The site on the ribosome maturation factor RimM poses a mixed chemical problem: its strands expose aliphatic and aromatic side chains alongside acids and lysines. A binder has to cover the nonpolar surface while accommodating charges of both signs.

Target sequence: MTLIKIGKIVNTHGIKGELRLLSKFPYKDKVFINNMKIYINKKDEEIINTYRKHKNFDMITLKGYNNINEVLKYKGKYVYVEDSDITLEDNKYLDEELIGLNVIYENNNKGLITDIERYDKTVLFNIKNNDKNYLIPYNDNLIDKIDINNKKIYIKDIKGLFNN

Starting nanobody (VHH): QVQLQESGGGLVQPGGSLRLSCAASGSITIFNSMGWYRQAPGKQRELVAAITSSRAIYYADSVKGRFTISRDNAKNTVYLQMNSLKPEDTAVYYCTASDDEEDADYWGQGTQVTVSS

Predicted structure:
């Protein structure tokens, strides 16, 4: 069982137990759904009842909770989902599936993806090769293909992308 | 309590230069990444540049070759040298820093950069 972090409960909202989440998870429509089983702080199993977007926040309620006093204990806690409960379209991947892939550029291995940094819609791969580090943008225009089975991601031959 | 404070904004003519600085206070932590966003009126904010603690660097295409990001880890400070400024660079520039261990992102209050004749 692999738990995937999907957000952090940063506050409660109203008196009826709505939780305010801050989330960078890229596939919110696949996890913030009615009946999704979640783990708060990796241990407390709960089930999502409702979801709505509110400004920069993701707002959920939990089945069986109708009162702010019942959910205050969750303020400040991280929210997780089992990887097996996340269903993605073909050619979509979790960050956890991309970390560890070998980046192939101009037929050369540039290193491993060690981290993924998300700045709103900008996604950067942190790539490490020996003592070198790169931050490379990810978008459809830069990627030839992703081969999960062979642990490779192929980058288009774009001049100057890796700057040495 | 971590706080980010930008400085160095102002009014400059096209072709001019400005240097933005952003100092972090309230925590003695080396951030995984520091960077700069900008937001012009009526537009979505955009990431301009980012730099990791090991100095891997990203620039948005619109500023590549004109802007230079650097950081001083001992001072918890990130800099943005902006050269060959254009009216399109007019925006509020926000400093940001991320700490993966705390799963926390921090933002400054912003500094105005105006490029105008």
């Amino acid at each position: 069982m692999t738990l995937i972090k999907i957000g952090k409960i940063v506050n409660t909202h109203g008196i009826k137990g709505e939780l305010r989440l801050l989330s960078k998870f890229p596939y919110k429509d696949k996890v913030f759904i009615n009946n999704m089983k979640i783990y708060i702080n990796k241990k407390d199993e709960e089930i999502i009842n409702t979801y709505r977007k509110h400004k920069n926040f993701d707002m959920i309620t939990l089945k069986g909770y109708n009162n702010i006093n019942e959910v205050l204990k969750y303020k400040g806690k991280y929210v997780y989902v089992e990887d097996s409960d996340i269903t993605l379209e073909d050619n979509k991947y979790l960050d956890e599936e991309l970390i560890g892939l070998n980046v192939i550029y101009e037929n050369n291995n540039k290193g491993l993806i060690t981290d993924i940094e998300r700045y709103d819609k900008t996604v950067l791969f942190n790539i490490k090769n020996n003592d070198k580090n790169y931050l490379i943008p990810y978008n459809d225009n830069l990627i030839d293909k992703i081969d999960i089975n062979n642990k490779k991601i192929y980058i288009k031959d774009i001049k100057g992308l890796f700057n040495n | 309590q971590v706080q980010l404070q930008e400085s160095g904004g102002g009014l400059v003519q096209p072709g001019g230069s400005l240097r933005l600085s952003c100092a972090a206070s309230g925590s003695i932590t080396i951030f995984n990444s520091m960077g700069w966003y900008r937001q012009a009126p009526g537009k979505q904010r955009e990431l301009v540049a980012a730099i990791t603690s090991s100095r891997a660097i990203y620039y948005a295409d619109s500023v590549k070759g004109r802007f230079t990001i650097s950081r001083d880890n001992a001072k918890n400070t990130v800099y943005l040298q902006m050269n060959s400024l254009k009216p399109e660079d007019t925006a509020v520039y926000y400093c940001t820093a991320s700490d993966d261990e705390e799963d926390a992102d921090y933002w400054g209050q912003g500094t105005q950069v105006t490029v105008s004749s």

All structures and binding outcomes here were computed, with no affinity measurements behind them. Residues are numbered sequentially along each chain, not by an antibody scheme.

The first variant made the edit A56S in CDR2, where the binder's alanine rested against target Asn133 and Tyr134. Predicted affinity fell sharply from that of the starting design. No reliable bound structure emerged, so the cause is uncertain, but there may have been little room for a hydroxyl.

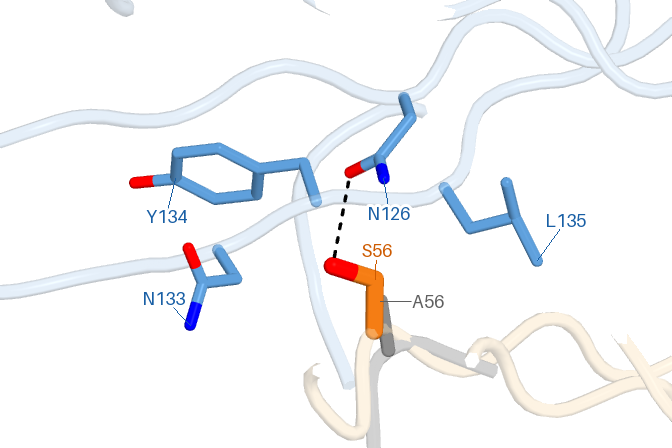
A56S near target Asn133 and Tyr134, with the old side chain in gray, the new one in orange and target residues in blue. The close-ups each come from a single predicted structure, whose polar contacts are dashed; the text counts only contacts that most of the models share.

A50I, also made on the starting design, enlarged a CDR2 alanine that touched target Tyr119. The edit was computed to be strongly unfavorable. The complex could not be modelled with confidence; a branched side chain plausibly crowded the tyrosine, which also lay against the binder's framework residues Tyr37 and Leu47.

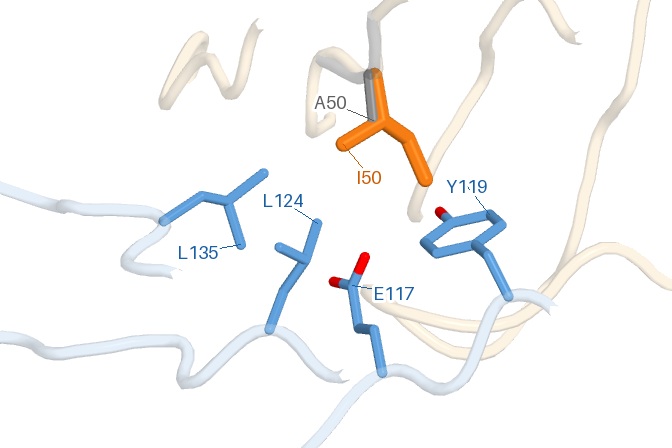
A50I laid onto the earlier design's pose, near target Tyr119, Leu124 and Leu135.

Y58R replaced the CDR2 tyrosine that lay across target Thr122, Leu124, Leu135 and Pro137. Computed binding went far down, and the starting design remained the current lead. There was no dependable pose to inspect, though a charged, flexible side chain would be a poor substitute for a ring on this largely nonpolar patch.

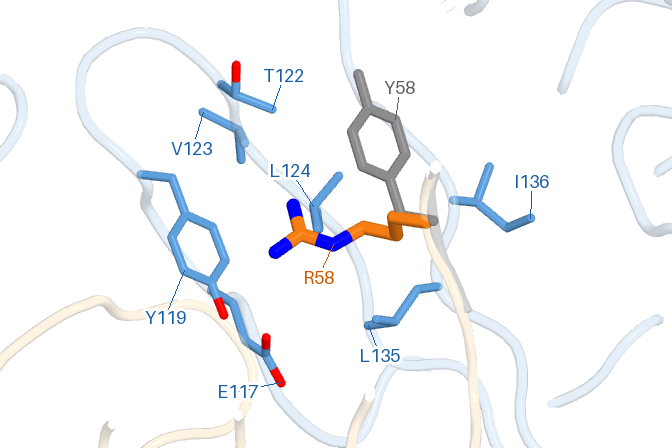
Y58R superposed on the earlier pose, with target Thr122, Leu124 and Leu135.

S33L/A50G/D103G altered all three CDRs. Binder Ser33 had hydrogen-bonded to target Glu117, Ala50 had touched Tyr119, and Asp103 had paired with target Lys5 while leaning on Tyr78. The combination was predicted to be very harmful and left the binder's placement unresolved. Each edit removed a contacting group, so none could be blamed alone.

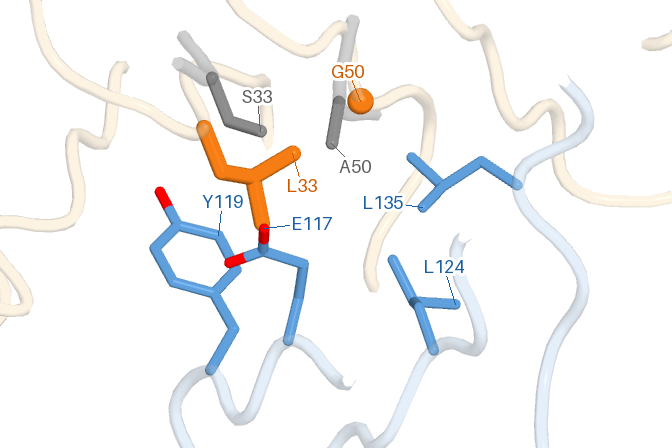
S33L and A50G beside target Glu117 and Tyr119.

S98R changed a CDR3 serine that had no consistent contact with the target. Predicted affinity rose greatly, and this variant became the current lead. The arginine formed salt bridges with target Asp115 and Glu117 and lay against the latter. Its length and positive charge probably let it engage an acidic pair that serine could not reach.

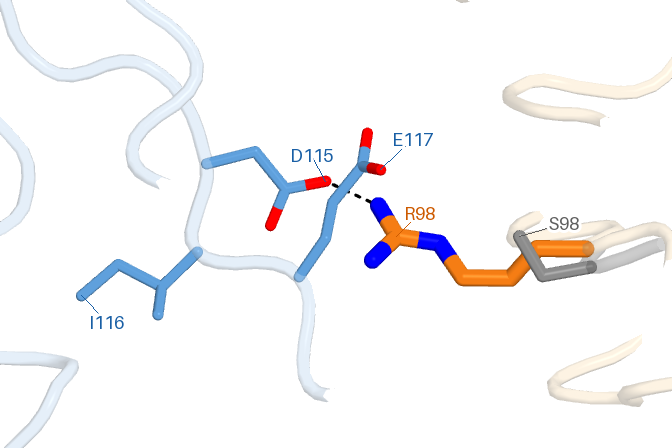
S98R with target Asp115, Ile116 and Glu117.

With Arg98 carried forward, S33R/A50S/Y58I replaced the binder's partners for target Glu117, Tyr119 and the patch around Leu124, respectively. Computed binding dropped steeply, and no trustworthy pose was found. Loss of the aromatic ring or crowding near Glu117 could have contributed, but the edits were not separated.

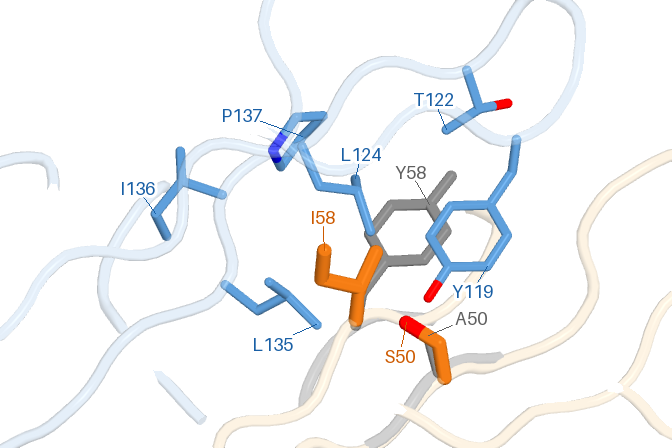
Y58I and A50S laid onto the earlier pose, near target Tyr119, Leu124 and Pro137.

S54T added a methyl group to a CDR2 serine that, in the current lead, only grazed target Asn133. It was predicted to be harmless, with no gain, and was not kept. Threonine made equally little contact. A new hydrogen bond from binder Arg98 to the backbone of target Ile116 brought no evident benefit.

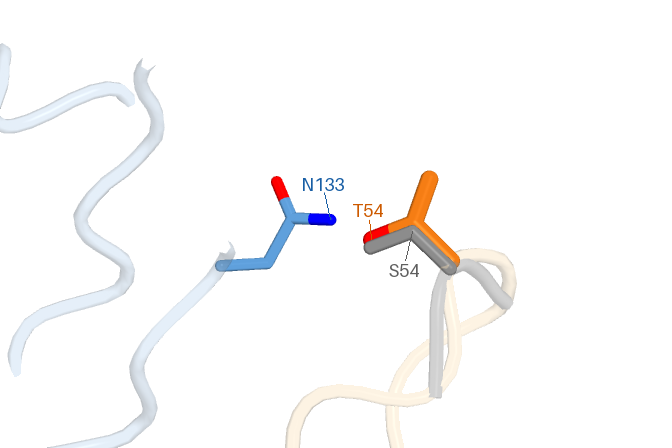
S54T next to target Asn133.

S54G instead removed the side chain that brushed target Asn133. Predicted affinity held about level, leaving the current lead in place. The glycine hydrogen-bonded to Asn133 through its backbone, and the serine hydroxyl appeared dispensable.

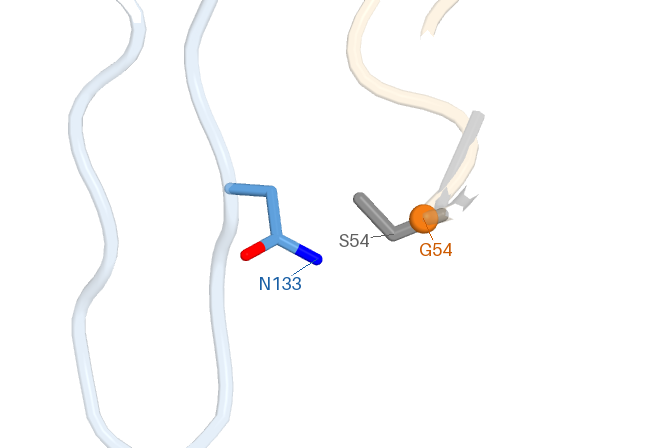
S54G next to target Asn133.

Y58F took the hydroxyl off the binder's ring over target Thr122, Leu124, Leu135 and Pro137. This was computed to be neutral and was not adopted. Phenylalanine kept all those contacts, although binder Arg98 lost its salt bridge to target Glu117. Set beside Y58R, the result suggested that the ring mattered more than its hydroxyl.

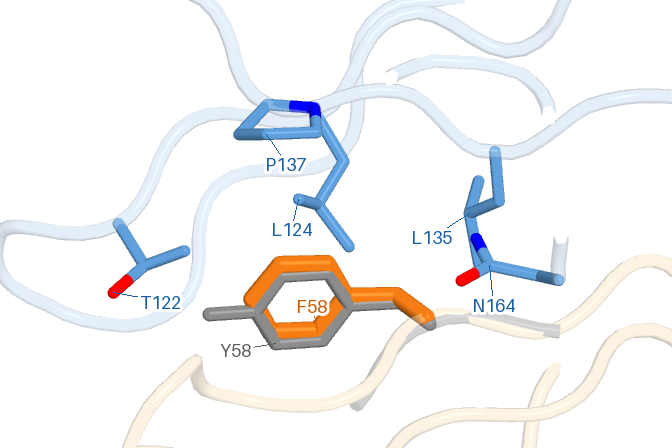
Y58F among target Thr122, Leu124, Leu135 and Pro137.

S54K put a long, positive side chain in place of the serine at the fringe of target Asn133. Computed binding was essentially unchanged, and so serine stayed. The lysine lay against Asn133 but also approached target Lys128. Added contact and repulsion may have cancelled, or the position may simply have been too peripheral to matter.

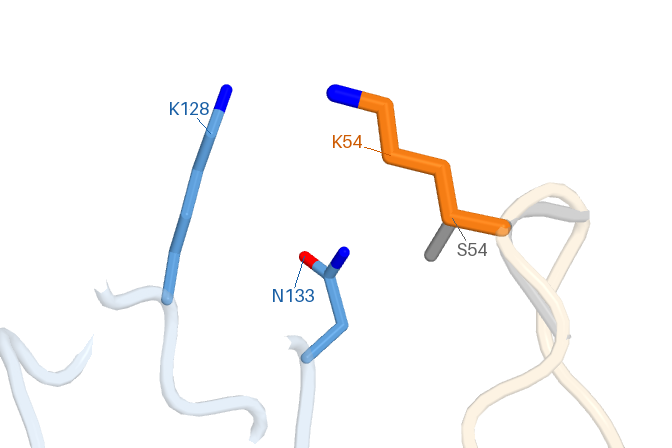
S54K with target Lys128 and Asn133.

S54G/A56G/D103Y combined edits in CDR2 and CDR3. Binder Ser54 had skimmed target Asn133, Ala56 had rested on Asn133 and Tyr134, and Asp103 had formed a salt bridge with target Lys5 while touching and hydrogen-bonding to Tyr78. The set was computed to be favorable, and all three edits joined Arg98 in the current lead.

The binder's new Tyr103 spread over target Lys5, Gly7, Lys8, Ser23, Lys24 and Tyr78 and hydrogen-bonded to the backbone of Lys24. Binder Thr52 and the backbone of Gly56 gained hydrogen bonds to target Asn133, which Gly54 hardly touched, while Arg98 came near the like charge of target Lys24. Aromatic rings can pack well on lysine methylenes, which may have outweighed the lost salt bridge. S54G alone had been neutral, but the gain could not be divided between the tyrosine and the trimmed CDR2.

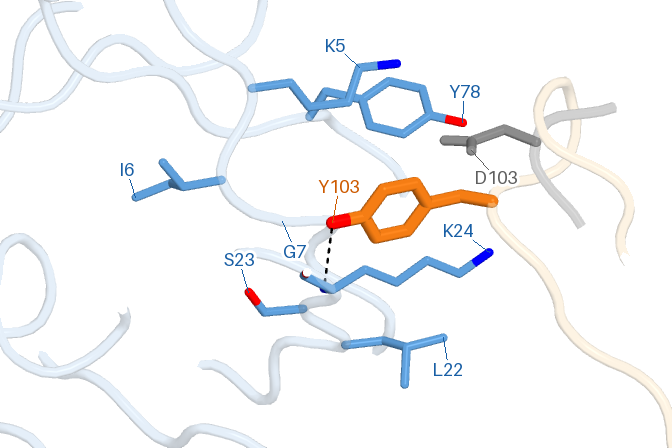
D103Y with target Lys5, Gly7, Ser23, Lys24 and Tyr78.

S33Y/G56R/D100R introduced three large side chains. Binder Ser33 and Gly56 had hydrogen-bonded to target Glu117 and Asn133, respectively, and Asp100 in CDR3 had sat near the like-charged target Asp115. Predicted affinity fell a long way, with no credible bound arrangement. Reversing the charge at 100 looked complementary, but crowding at 33 or 56 may have overwhelmed any benefit.

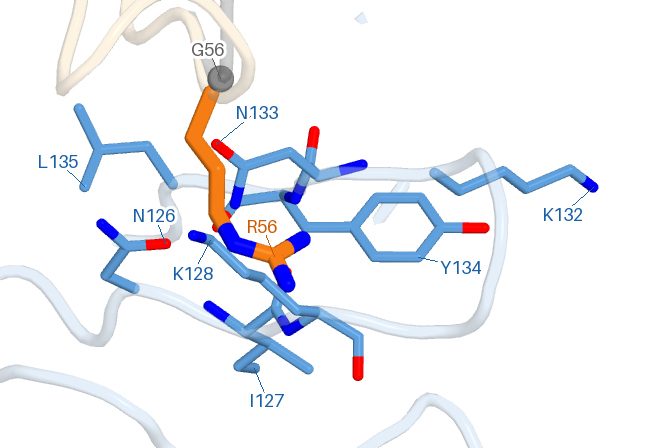
G56R laid onto the earlier pose, near target Lys128, Asn133 and Tyr134.

Y58L/D100H/Y103L exchanged the binder tyrosine on target Leu124, Leu135 and Pro137, the aspartate near target Asp115, and the tyrosine among target Lys5, Lys24 and Tyr78. Together these were predicted to be highly harmful. The pose was too uncertain to show contacts. Leucine may have been unable to cover what the flat rings had covered, though the histidine's part was unknown.

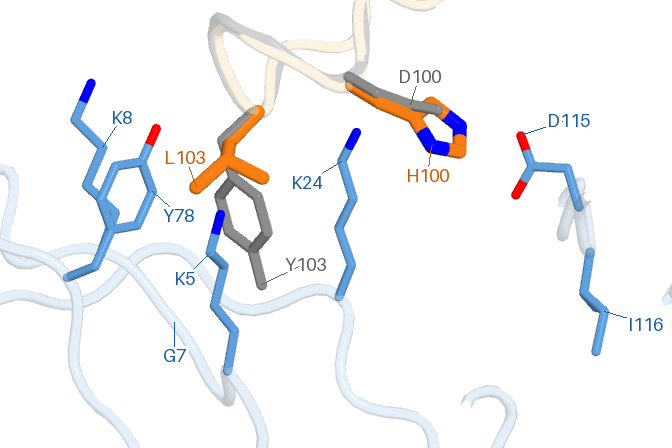
Y103L and D100H superposed on the earlier pose, with target Lys5, Lys24, Tyr78 and Asp115.

R98E reversed the charge of the binder residue that bridged target Asp115 and Glu117 and lay near Lys24. Computed binding went down sharply. The glutamate paired with Lys24 but faced the negative charge of Glu117. Binder Ser33 switched its hydrogen bond from target Glu117 to Tyr119, and Thr52 and Gly56 lost theirs to target Asn133 as Gly54 gained one. Taken with S98R, this implied that matching the acidic pair was worth much more than matching the lysine.

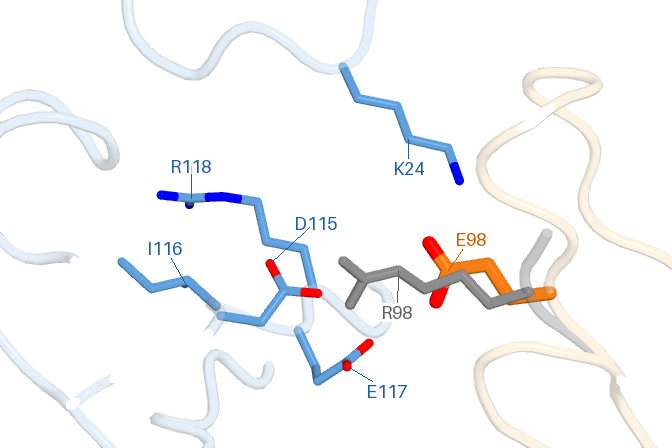
R98E with target Lys24, Asp115 and Glu117.

I57L changed a CDR2 residue whose backbone hydrogen-bonded to target Asn164. Predicted affinity scarcely moved, and isoleucine was retained. Leucine preserved that bond, as might be expected of a main-chain contact, although binder Gly56 lost its bond to target Asn133.

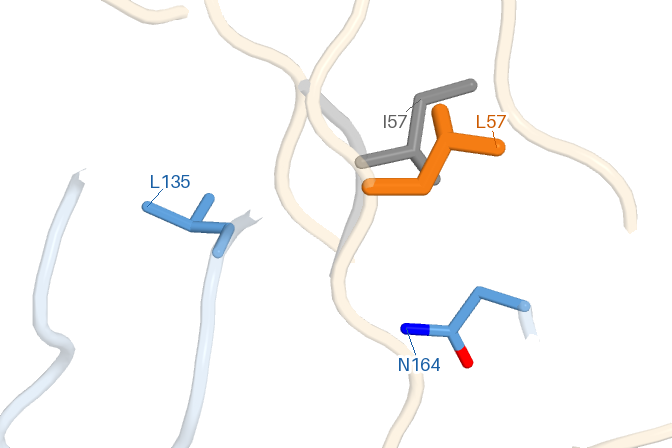
I57L near target Leu135 and Asn164.

G54M restored a side chain where the binder's glycine made only glancing contact with target Asn133. The edit was predicted to be harmless but no help, and was set aside. Methionine reached target Lys128 and Asn133, yet extra contact at this edge apparently counted for little.

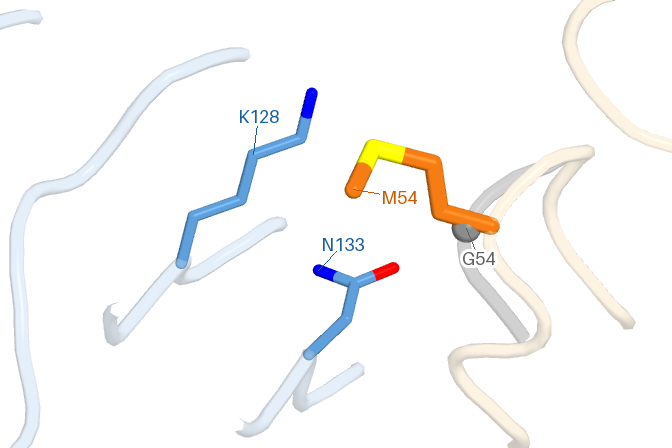
G54M with target Lys128 and Asn133.

T52K/Y58F/A104E edited CDR2 and CDR3. Binder Thr52 had hydrogen-bonded to target Asn133 and touched Leu135, Tyr58 had covered target Leu124, Leu135 and Pro137, and Ala104 had just reached target Lys24. The variant was computed to be strongly unfavorable.

Lys52 kept contact with Leu135 and formed a salt bridge with target Glu117, Phe58 held the nonpolar patch, and Glu104 found no steady partner. Binder Arg98 bonded to the backbone of target Arg118 but lost its salt bridge to Asp115. Binder Tyr37 left target Asp120, and the hydrogen bonds from positions 52 and 56 to Asn133 disappeared. Since Y58F alone had been neutral on an earlier lead, the other edits were likelier causes, perhaps because Lys52 competed with Arg98 for the acids.

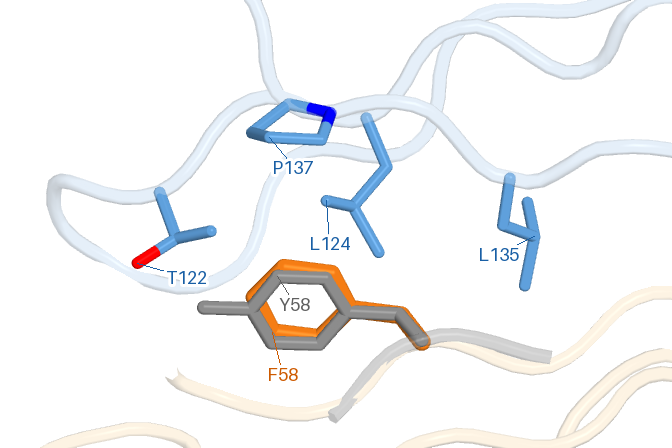
Y58F with target Thr122, Leu124, Leu135 and Pro137.

The best design overall carried S54G/A56G/S98R/D103Y. Its predicted binding was far better than that of the starting design, and its interface was modelled with confidence.

Final sequence: QVQLQESGGGLVQPGGSLRLSCAASGSITIFNSMGWYRQAPGKQRELVAAITSGRGIYYADSVKGRFTISRDNAKNTVYLQMNSLKPEDTAVYYCTARDDEEYADYWGQGTQVTVSS

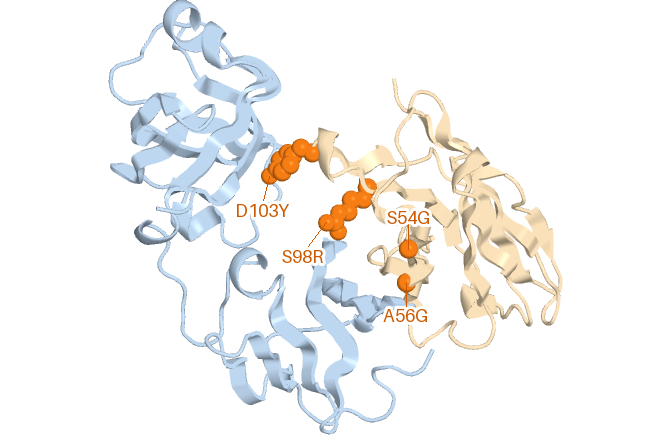
The whole final complex, with the target in pale blue, the binder in pale orange and side chains that differ from the start as orange spheres.

Against RimM, the predictions most clearly favored arginine at binder position 98, facing target Asp115 and Glu117. They also favored an aromatic ring at 58, either tyrosine or phenylalanine, over target Leu124, Leu135 and Pro137. Tyrosine at 103 against the target's lysine-rich surface and glycine at 56 beside Asn133 were favored as part of a combined change. Around these, the binder kept Tyr37, Leu47 and Ala50 on target Tyr119, hydrogen bonds from Ser33 to target Glu117 and Thr52 to target Asn133, and salt bridges from Arg45 to target Asp120 and Asp105 to target Lys24.

Binder position 54 tolerated every residue tried, and 57 accepted leucine. The predictions argued against glutamate at 98, arginine at 58, isoleucine at 50 and even a side chain as small as serine at 56. Larger residues at 33 and lysine at 52 also looked worth avoiding, though they were tested only alongside other edits.